Target: DNA processing protein DprA from Alphaproteobacteria.

Target sequence: MLSIDAAAANDRGPRINYAGDLNILGRPAIAVIGARDASEDGKHRSYQLGKQLASRGITVVSGLAAGIDRNALEGAIQAGGKVAAVIGTPIDTAYPAANKRLQELIAANHLLVSQFPNGSRVFPSNFPARNRTMAALTDASVIIEASESSGTLHQAAECKRLGRWLVIAKNMLDNHRAEWPKKFLSYEKCHVLVNTDKLLEAVYGI

Starting nanobody, numbered sequentially along the chain: QVQLQESGGGLVQPGGSLRLSCAASGTFSPNSYLGWYRQAPGKERELVASISSSYITVYAESVEGRFTISRDNVKNTLYLQMNSLKPEDTAMYYCRDQRSESWGQGTQVTVSS

Predicted complex (target, then binder):
Amino acid sequence: MLSIDAAAANDRGPRINYAGDLNILGRPAIAVIGARDASEDGKHRSYQLGKQLASRGITVVSGLAAGIDRNALEGAIQAGGKVAAVIGTPIDTAYPAANKRLQELIAANHLLVSQFPNGSRVFPSNFPARNRTMAALTDASVIIEASESSGTLHQAAECKRLGRWLVIAKNMLDNHRAEWPKKFLSYEKCHVLVNTDKLLEAVYGI
Amino acid sequence: QVQLQESGGGLVQPGGSLRLSCAASGTFSPNSYLGWYRQAPGKERELVASISSSYITVYAESVEGRFTISRDNVKNTLYLQMNSLKPEDTAMYYCRDQRSESWGQGTQVTVSS
Repeated sequence: MLSIDAAAANDRGPRINYAGDLNILGRPAIAVIGARDASEDGKHRSYQLGKQLASRGITVVSGLAAGIDRNALEGAIQAGGKVAAVIGTPIDTAYPAANKRLQELIAANHLLVSQFPNGSRVFPSNFPARNRTMAALTDASVIIEASESSGTLHQAAECKRLGRWLVIAKNMLDNHRAEWPKKFLSYEKCHVLVNTDKLLEAVYGI
Repeated sequence: QVQLQESGGGLVQPGGSLRLSCAASGTFSPNSYLGWYRQAPGKERELVASISSSYITVYAESVEGRFTISRDNVKNTLYLQMNSLKPEDTAMYYCRDQRSESWGQGTQVTVSS
């Protein structure tokens, strides 16, 4: 008979609430995330990657934060693809408020998910937890731009812990001001983003 | 190339319970999302419940509070506990390993008075 302590420690996870089309969850999915205050170049790259992934039939996932997250979702939607947003608030609460309309569109026509029950209070700790859940729900997470203090690094660490693909934008490796990528380069499922074709080859084997 | 075999379906009265099992021929794909889907005659196959390798779960609204998905990674078996069954739950139920894109052959659940 197996130990109850070992089984209990490894067989619990959050239950997800949702709005929209739950069948989206069963499709190949890649998260595209990064800084809320991203550069214009970063926003553009995020938008284009969202479009490219969507045109290849990949569900684009993000946290519906400002900056990288929002631009990835907008790009995928513009390309006629499907998206999912994994948020740190209850389903009926928008944060940031500026993304409320996009959140409503996603809830109506795509997939909006949250591990936080309706009526619950929003805590700062929700957002690292949401990032870990996003890693668990996707095949890969792409970080377009992130600083040493970025919350997206919780998602990078979770990718490694779970054996999910972690994808780092090439320019993050060329930036001497960002040291965080170095601790992930030895991870066997760490891919440096060159183009979408190479990304999909790495994650899905074409 | 995981082979999946569902069992546990059958005929049950409304309000009754069934427990579906899905056994893998080896191990489930590492880090795979496992799911129960169902398909009623004339309808598209729909996701009923899903569980990740880290035990994150999600349920279709129509089964919320009535169904419970679980997995046993030692036995490589996926379960669906179905309580308070309704005639609308009548369907062929399929197990899926998302990463391998494998499906089982299905097990019929019929809820009828």

The structures and outcomes here were computed, not measured, so every binding effect is a prediction.

## Mutant 1: S53H/Y59N

In the binder's CDR2, Ser53 hydrogen-bonded to target Arg164, and Tyr59 lay against target Arg15. Swapping them for histidine and asparagine was predicted to be strongly deleterious relative to the starting design. The mutant could not be placed reliably on the target. Disturbing either arginine contact may have been responsible, but the swaps were not tested separately.

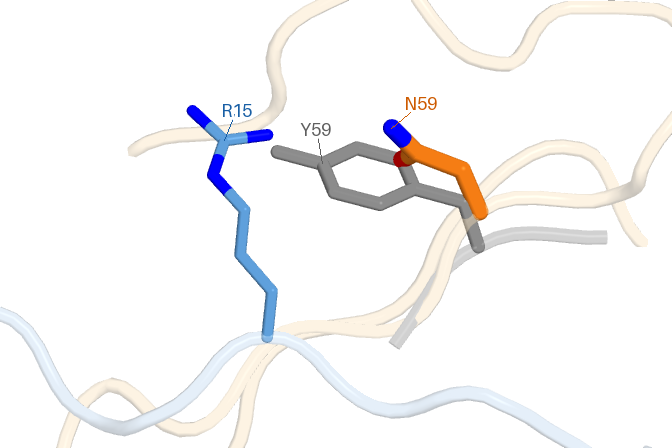
Y59N beside target Arg15, with the old side chain in gray, the new one in orange and the target in blue. In every panel, a dashed line is a polar contact in that particular model; only those that persist from model to model count as bonds in the text.

## Mutant 2: N31I

Asn31 in CDR1 hydrogen-bonded to target Arg164 and to the backbone of target Leu162 and Gly163. Isoleucine was predicted to be neutral and was not kept. It rested against target Asp139 and Arg164 without those hydrogen bonds, suggesting that they contributed little or that the new packing made up for them.

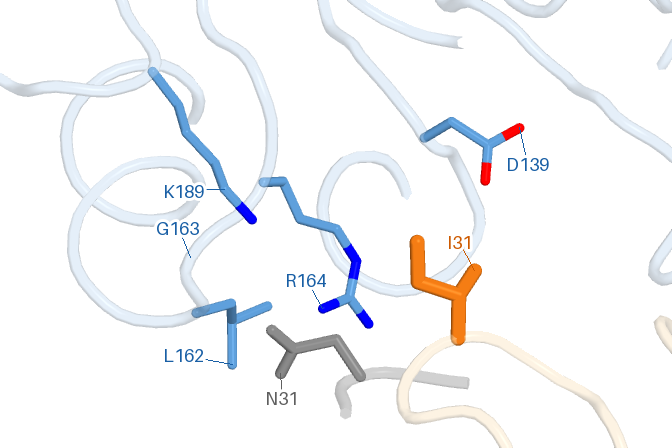
N31I with target Asp139, Leu162, Gly163 and Arg164.

## Mutant 3: V58I

Val58 in CDR2 sat on a hydrophobic patch formed by target Ile16, Leu22 and Leu25. The isoleucine mutant scored below the running best, still the starting design. No dependable binding mode emerged. Isoleucine keeps valine's branched, nonpolar character, so its extra carbon may have been more than the site could hold.

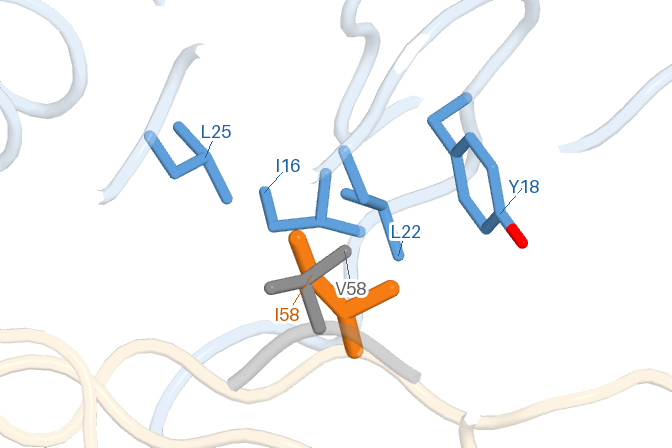
V58I with target Ile16, Tyr18, Leu22 and Leu25.

## Mutant 4: N31Y/I56V

Binder Asn31, with its hydrogen bonds around target Arg164, became tyrosine. Ile56 in CDR2, nestled among target Pro14, Ile16, Thr133, Ala136 and Leu137, became valine. Together the swaps were predicted to diminish binding sharply, and the binder's placement became uncertain. Valine may have underfilled the pocket, or tyrosine may have crowded its neighbours.

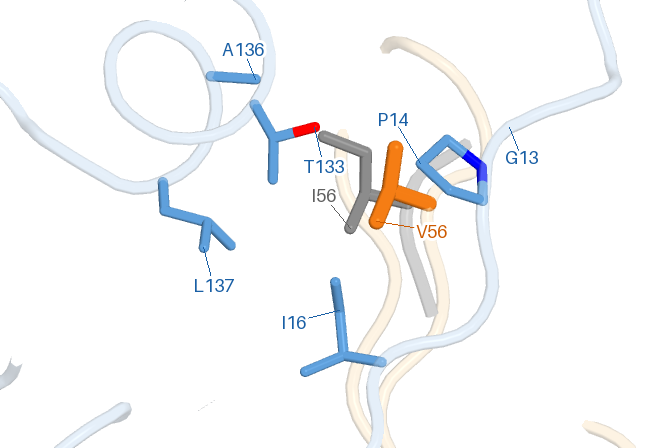
I56V overlaid on the earlier design's pose, with target Pro14, Ile16, Thr133, Ala136 and Leu137.

## Mutant 5: V58L/Y59W

Adjacent CDR2 residues were enlarged: Val58, which touched target Ile16, Leu22 and Leu25, and Tyr59, which touched target Arg15. This mutant scored far below the running best and gave no trustworthy complex. Limited room at binder position 58 would fit both this result and V58I, although the tryptophan could also have contributed.

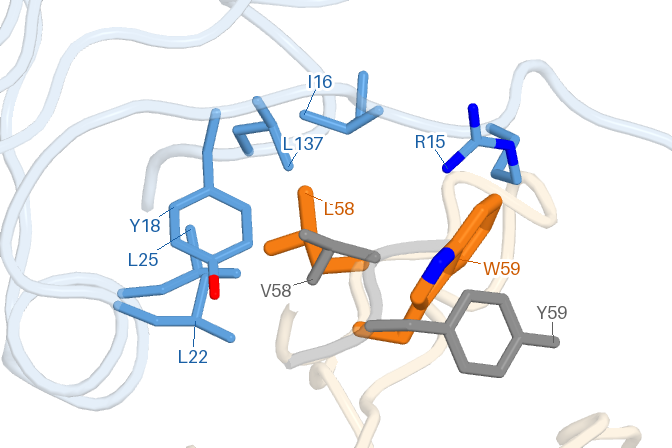
V58L/Y59W overlaid on the earlier design's pose, with target Arg15, Ile16, Leu22 and Leu25.

## Mutant 6: S53G/R96L

Binder Ser53 hydrogen-bonded to target Arg164, while Arg96 in CDR3 bonded to the backbone of target Gly26. With glycine and leucine in their places, the modelled interface deteriorated. Neither new residue held a consistent contact, and the binder shifted, separating its Leu47 from target Leu22 and its Ile56 from target Thr133. One or both polar side chains probably helped keep the binder aligned.

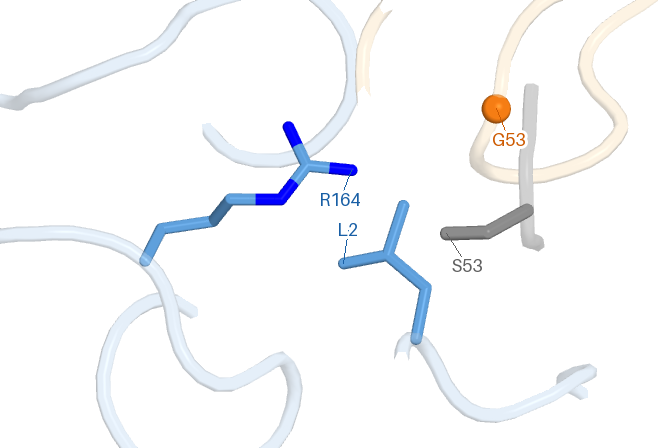
S53G with target Leu2 and Arg164.

## Mutant 7: I56T

Binder Ile56, in its largely nonpolar pocket around target Pro14, Ile16 and Leu137, was changed on its own. Threonine was predicted to be severely deleterious. There was no reliable pose to inspect, but a shorter side chain bearing a hydroxyl would probably lose hydrophobic contact and be costly to bury.

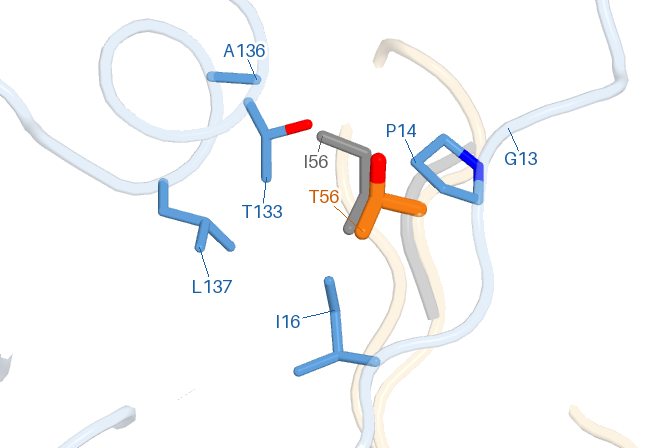
I56T overlaid on the earlier design's pose, with target Pro14, Ile16, Thr133 and Leu137.

## Mutant 8: N31M/I56H

Methionine replaced binder Asn31 beside target Arg164, and histidine replaced binder Ile56 against target Pro14 and Ile16. The modelled interface deteriorated greatly, leaving the binder without a well-defined position. Given the neutral N31I and the damaging I56T, the polar histidine ring was the likelier cause, though this pair could not establish that.

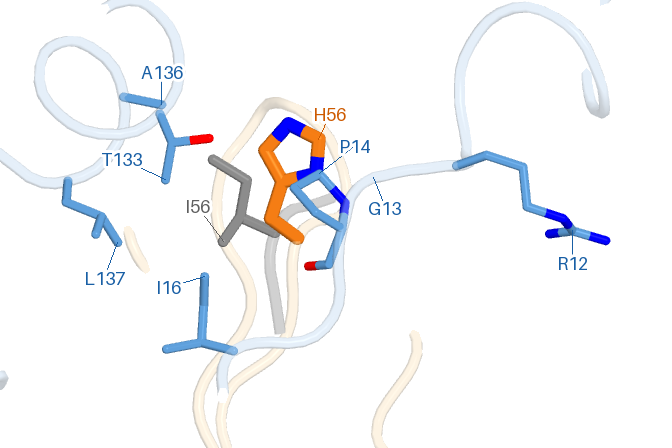
I56H overlaid on the earlier design's pose, with target Pro14, Ile16, Thr133 and Leu137.

## Mutant 9: Y33L/E101K

Tyr33 in CDR1 leaned on target Leu25 and Leu137, whereas Glu101 in CDR3 had no lasting target contact. The double swap was predicted to boost binding substantially, and this mutant became the running best.

Leu33 only grazed the same leucines, and Lys101 found no steady partner. Elsewhere, binder Arg99 gained packing against target Asp139, while binder Ile56 lost touch with target Ala136. These contacts did not readily explain so large a gain. The smaller side chain or the reversed charge may have let CDR3 settle differently, but neither swap could be credited alone.

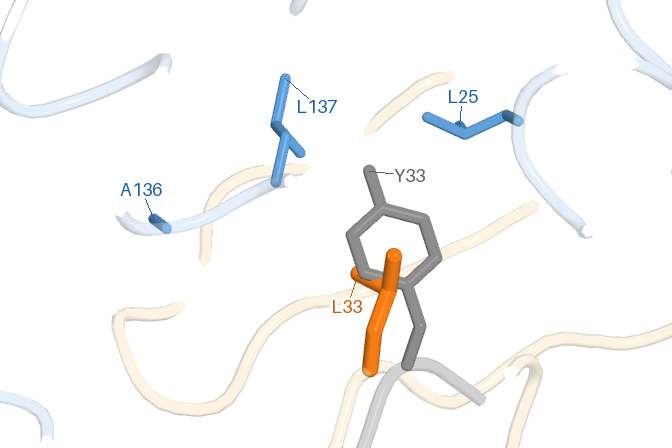
Y33L with target Leu25, Ala136 and Leu137.

## Mutant 10: Y59G/R99K

In the new running best, binder Tyr59 still lay against target Arg15. Arg99 in CDR3 formed a salt bridge with target Asp139 and hydrogen-bonded to the target backbone at Leu25, Arg27 and Leu137. Swapping in glycine and lysine was predicted to be deleterious.

Lys99 kept the salt bridge but not the backbone bonds, and Gly59 made no stable contact. The binder also moved, breaking the backbone bond from its Tyr55 to target Gly13 and the salt bridge from its Glu64 to target Arg15. A flexible glycine may have loosened that stretch, although lysine's share remained unknown.

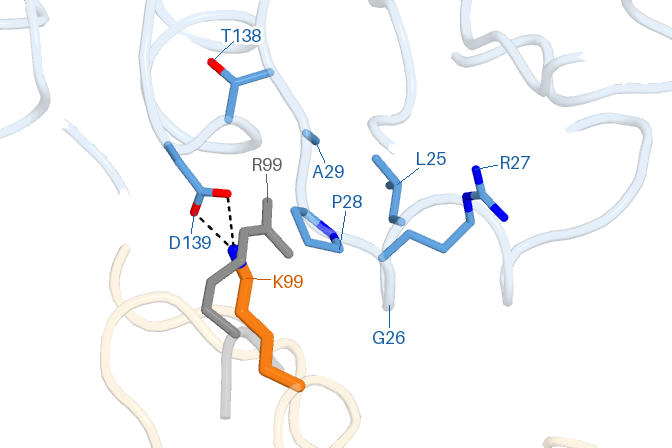
R99K with target Leu25, Gly26, Arg27 and Asp139.

## Mutant 11: R99Y

Binder Arg99, which engaged target Asp139 and the nearby backbone, became tyrosine. The mutant scored below the running best. Tyr99 only brushed target Asp139 and Trp165. Either the lost polar contacts or an awkward fit of the rigid ring could have accounted for this result.

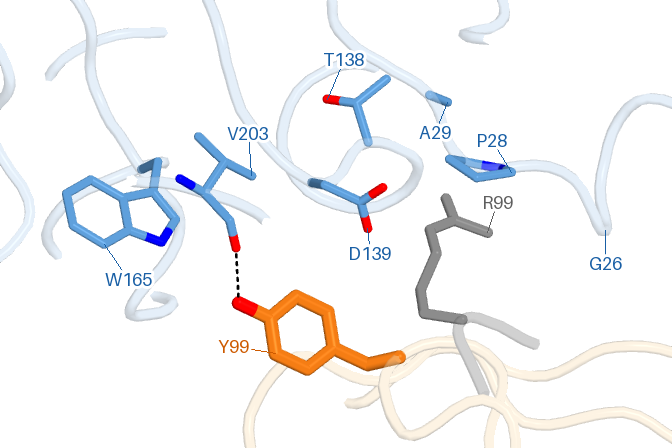
R99Y with target Pro28, Asp139, Trp165 and Val203.

## Mutant 12: R99N

The same binder arginine, with its salt bridge to target Asp139, was next swapped for asparagine. This mutant scored about level with the running best and was not carried forward. Asn99 made only glancing contact with Asp139, while binder Ser52 gained contact with target Ala136. The charge at position 99 thus appeared dispensable, making ring bulk the likelier problem in R99Y.

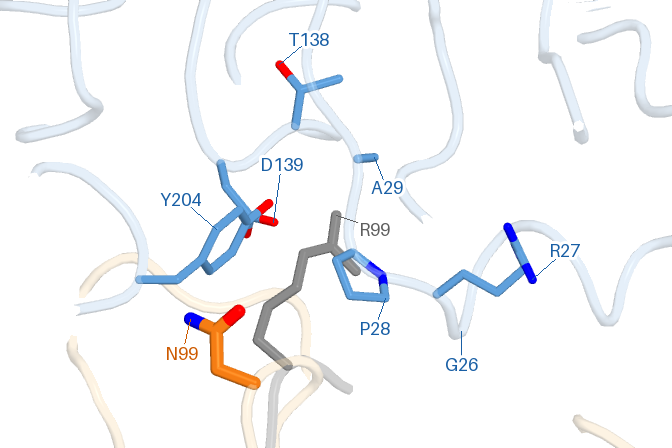
R99N with target Gly26, Arg27, Asp139 and Tyr204.

## Mutant 13: Q98R

Gln98 in CDR3 rested against target Gly26 in the running best. With arginine there, the modelled interface improved greatly, and the swap was carried forward alongside Y33L/E101K.

Arg98 formed a salt bridge with target Asp139, hydrogen-bonded to the backbone of target Leu25 and Leu137, and lay along target Gly26 and Arg27. Binder Arg99 gave up its own salt bridge and bonded to the backbone of target Val203. Arginine's guanidinium group can engage a carboxylate and backbone carbonyls at once, and position 98 probably offered a better approach to this site than position 99.

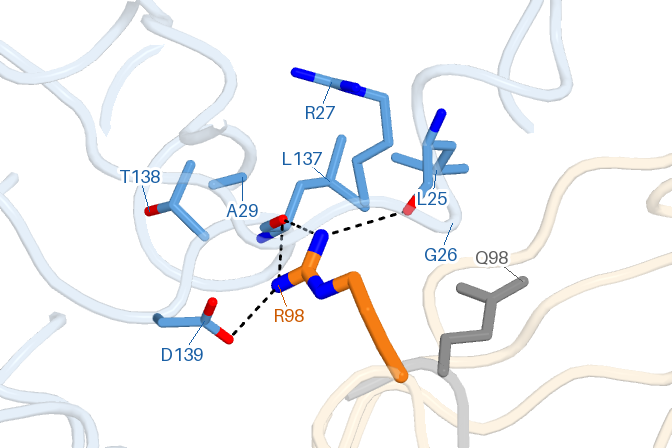
Q98R with target Leu25, Gly26, Arg27, Leu137 and Asp139.

## Mutant 14: P30D

Pro30 in CDR1 hydrogen-bonded through its backbone to target Arg164. Aspartate was predicted to be neutral, and proline stayed. Asp30 preserved the bond but added no salt bridge, consistent with a contact that depended little on the side chain.

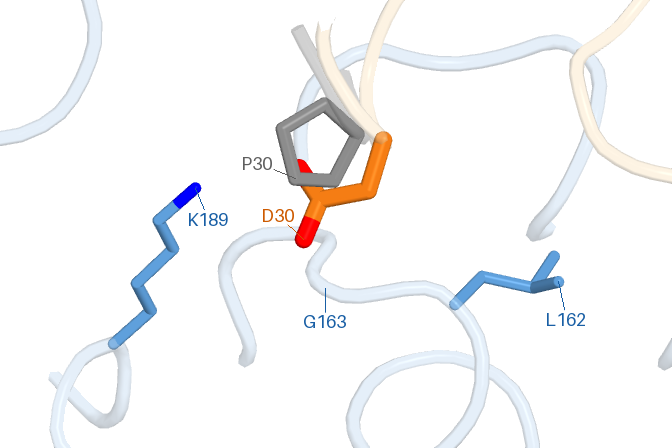
P30D with target Leu162, Gly163 and Lys189.

## Mutant 15: V58W

Binder Val58 now touched target Ile16, Tyr18 and Leu22. Tryptophan was predicted to diminish binding severely, and no convincing bound arrangement was found. As with the other enlargements here, overcrowding was the likely reason. It could have strained the backbone pairing of neighbouring binder Thr57 with target Pro14 and Ile16.

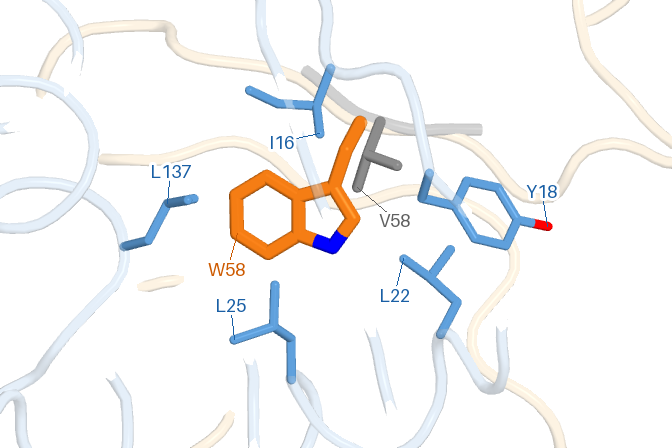
V58W with target Ile16, Tyr18, Leu22 and Leu25.

## Mutant 16: I56D

Binder Ile56 contacted target Pro14, Ile16 and Thr133 in the running best. The aspartate mutant scored far below that design. Asp56 retained only the Pro14 contact. Lost packing and the cost of putting a charge in nonpolar surroundings were plausible causes, in line with I56T.

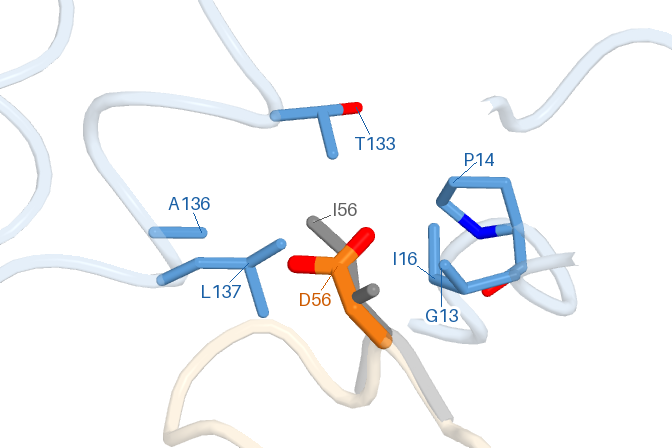
I56D with target Pro14, Ile16, Thr133 and Leu137.

## Mutant 17: S54T

Ser54 in CDR2 made only faint contact with target Arg12, Gly13, Ala136, Arg161 and Leu162. Threonine left predicted binding essentially unchanged and was not adopted. Thr54 settled against target Leu162, but the added methyl group apparently buried too little surface to matter.

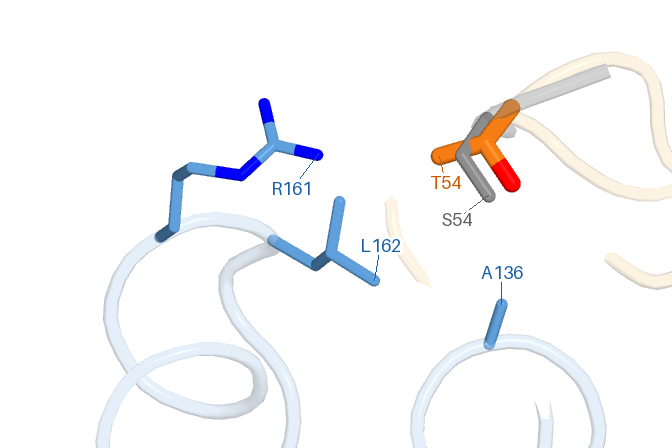
S54T with target Ala136, Arg161 and Leu162.

## The final design and the target's preferences

The overall best was mutant 13, carrying Y33L/Q98R/E101K. It scored far above the starting design, and its interface was modelled with confidence.

Final sequence: QVQLQESGGGLVQPGGSLRLSCAASGTFSPNSLLGWYRQAPGKERELVASISSSYITVYAESVEGRFTISRDNVKNTLYLQMNSLKPEDTAMYYCRDRRSKSWGQGTQVTVSS

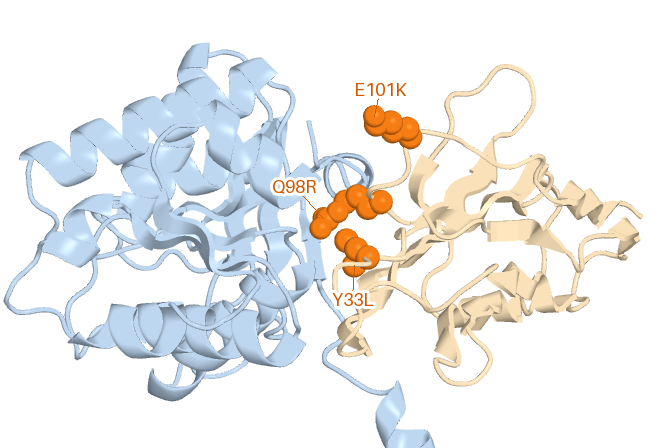
The final complex, with the target in pale blue, the binder in pale orange and the side chains that differ from the start as orange spheres.

The predictions favored preserving the CDR2 core, where binder Tyr55 and Thr57 paired with the target backbone at Gly13, Pro14 and Ile16. Beside them, the preferred side chains were hydrophobic and closely sized: isoleucine at 56 and valine at 58. Binder Ser53, Tyr59 and Arg96 also seemed worth keeping, though the evidence came only from double swaps.

In CDR3, the clearest predicted benefit came from arginine at 98, reaching target Asp139 and the surrounding backbone. Binder Leu33 and Lys101 were favored as a pair. Binder positions 30, 31 and 54 each tolerated a swap without gain, as did 99 with asparagine before Arg98 was introduced.

The predictions argued against polar or charged residues at binder position 56, anything larger than valine at 58, and a bulky ring such as tyrosine's at 99.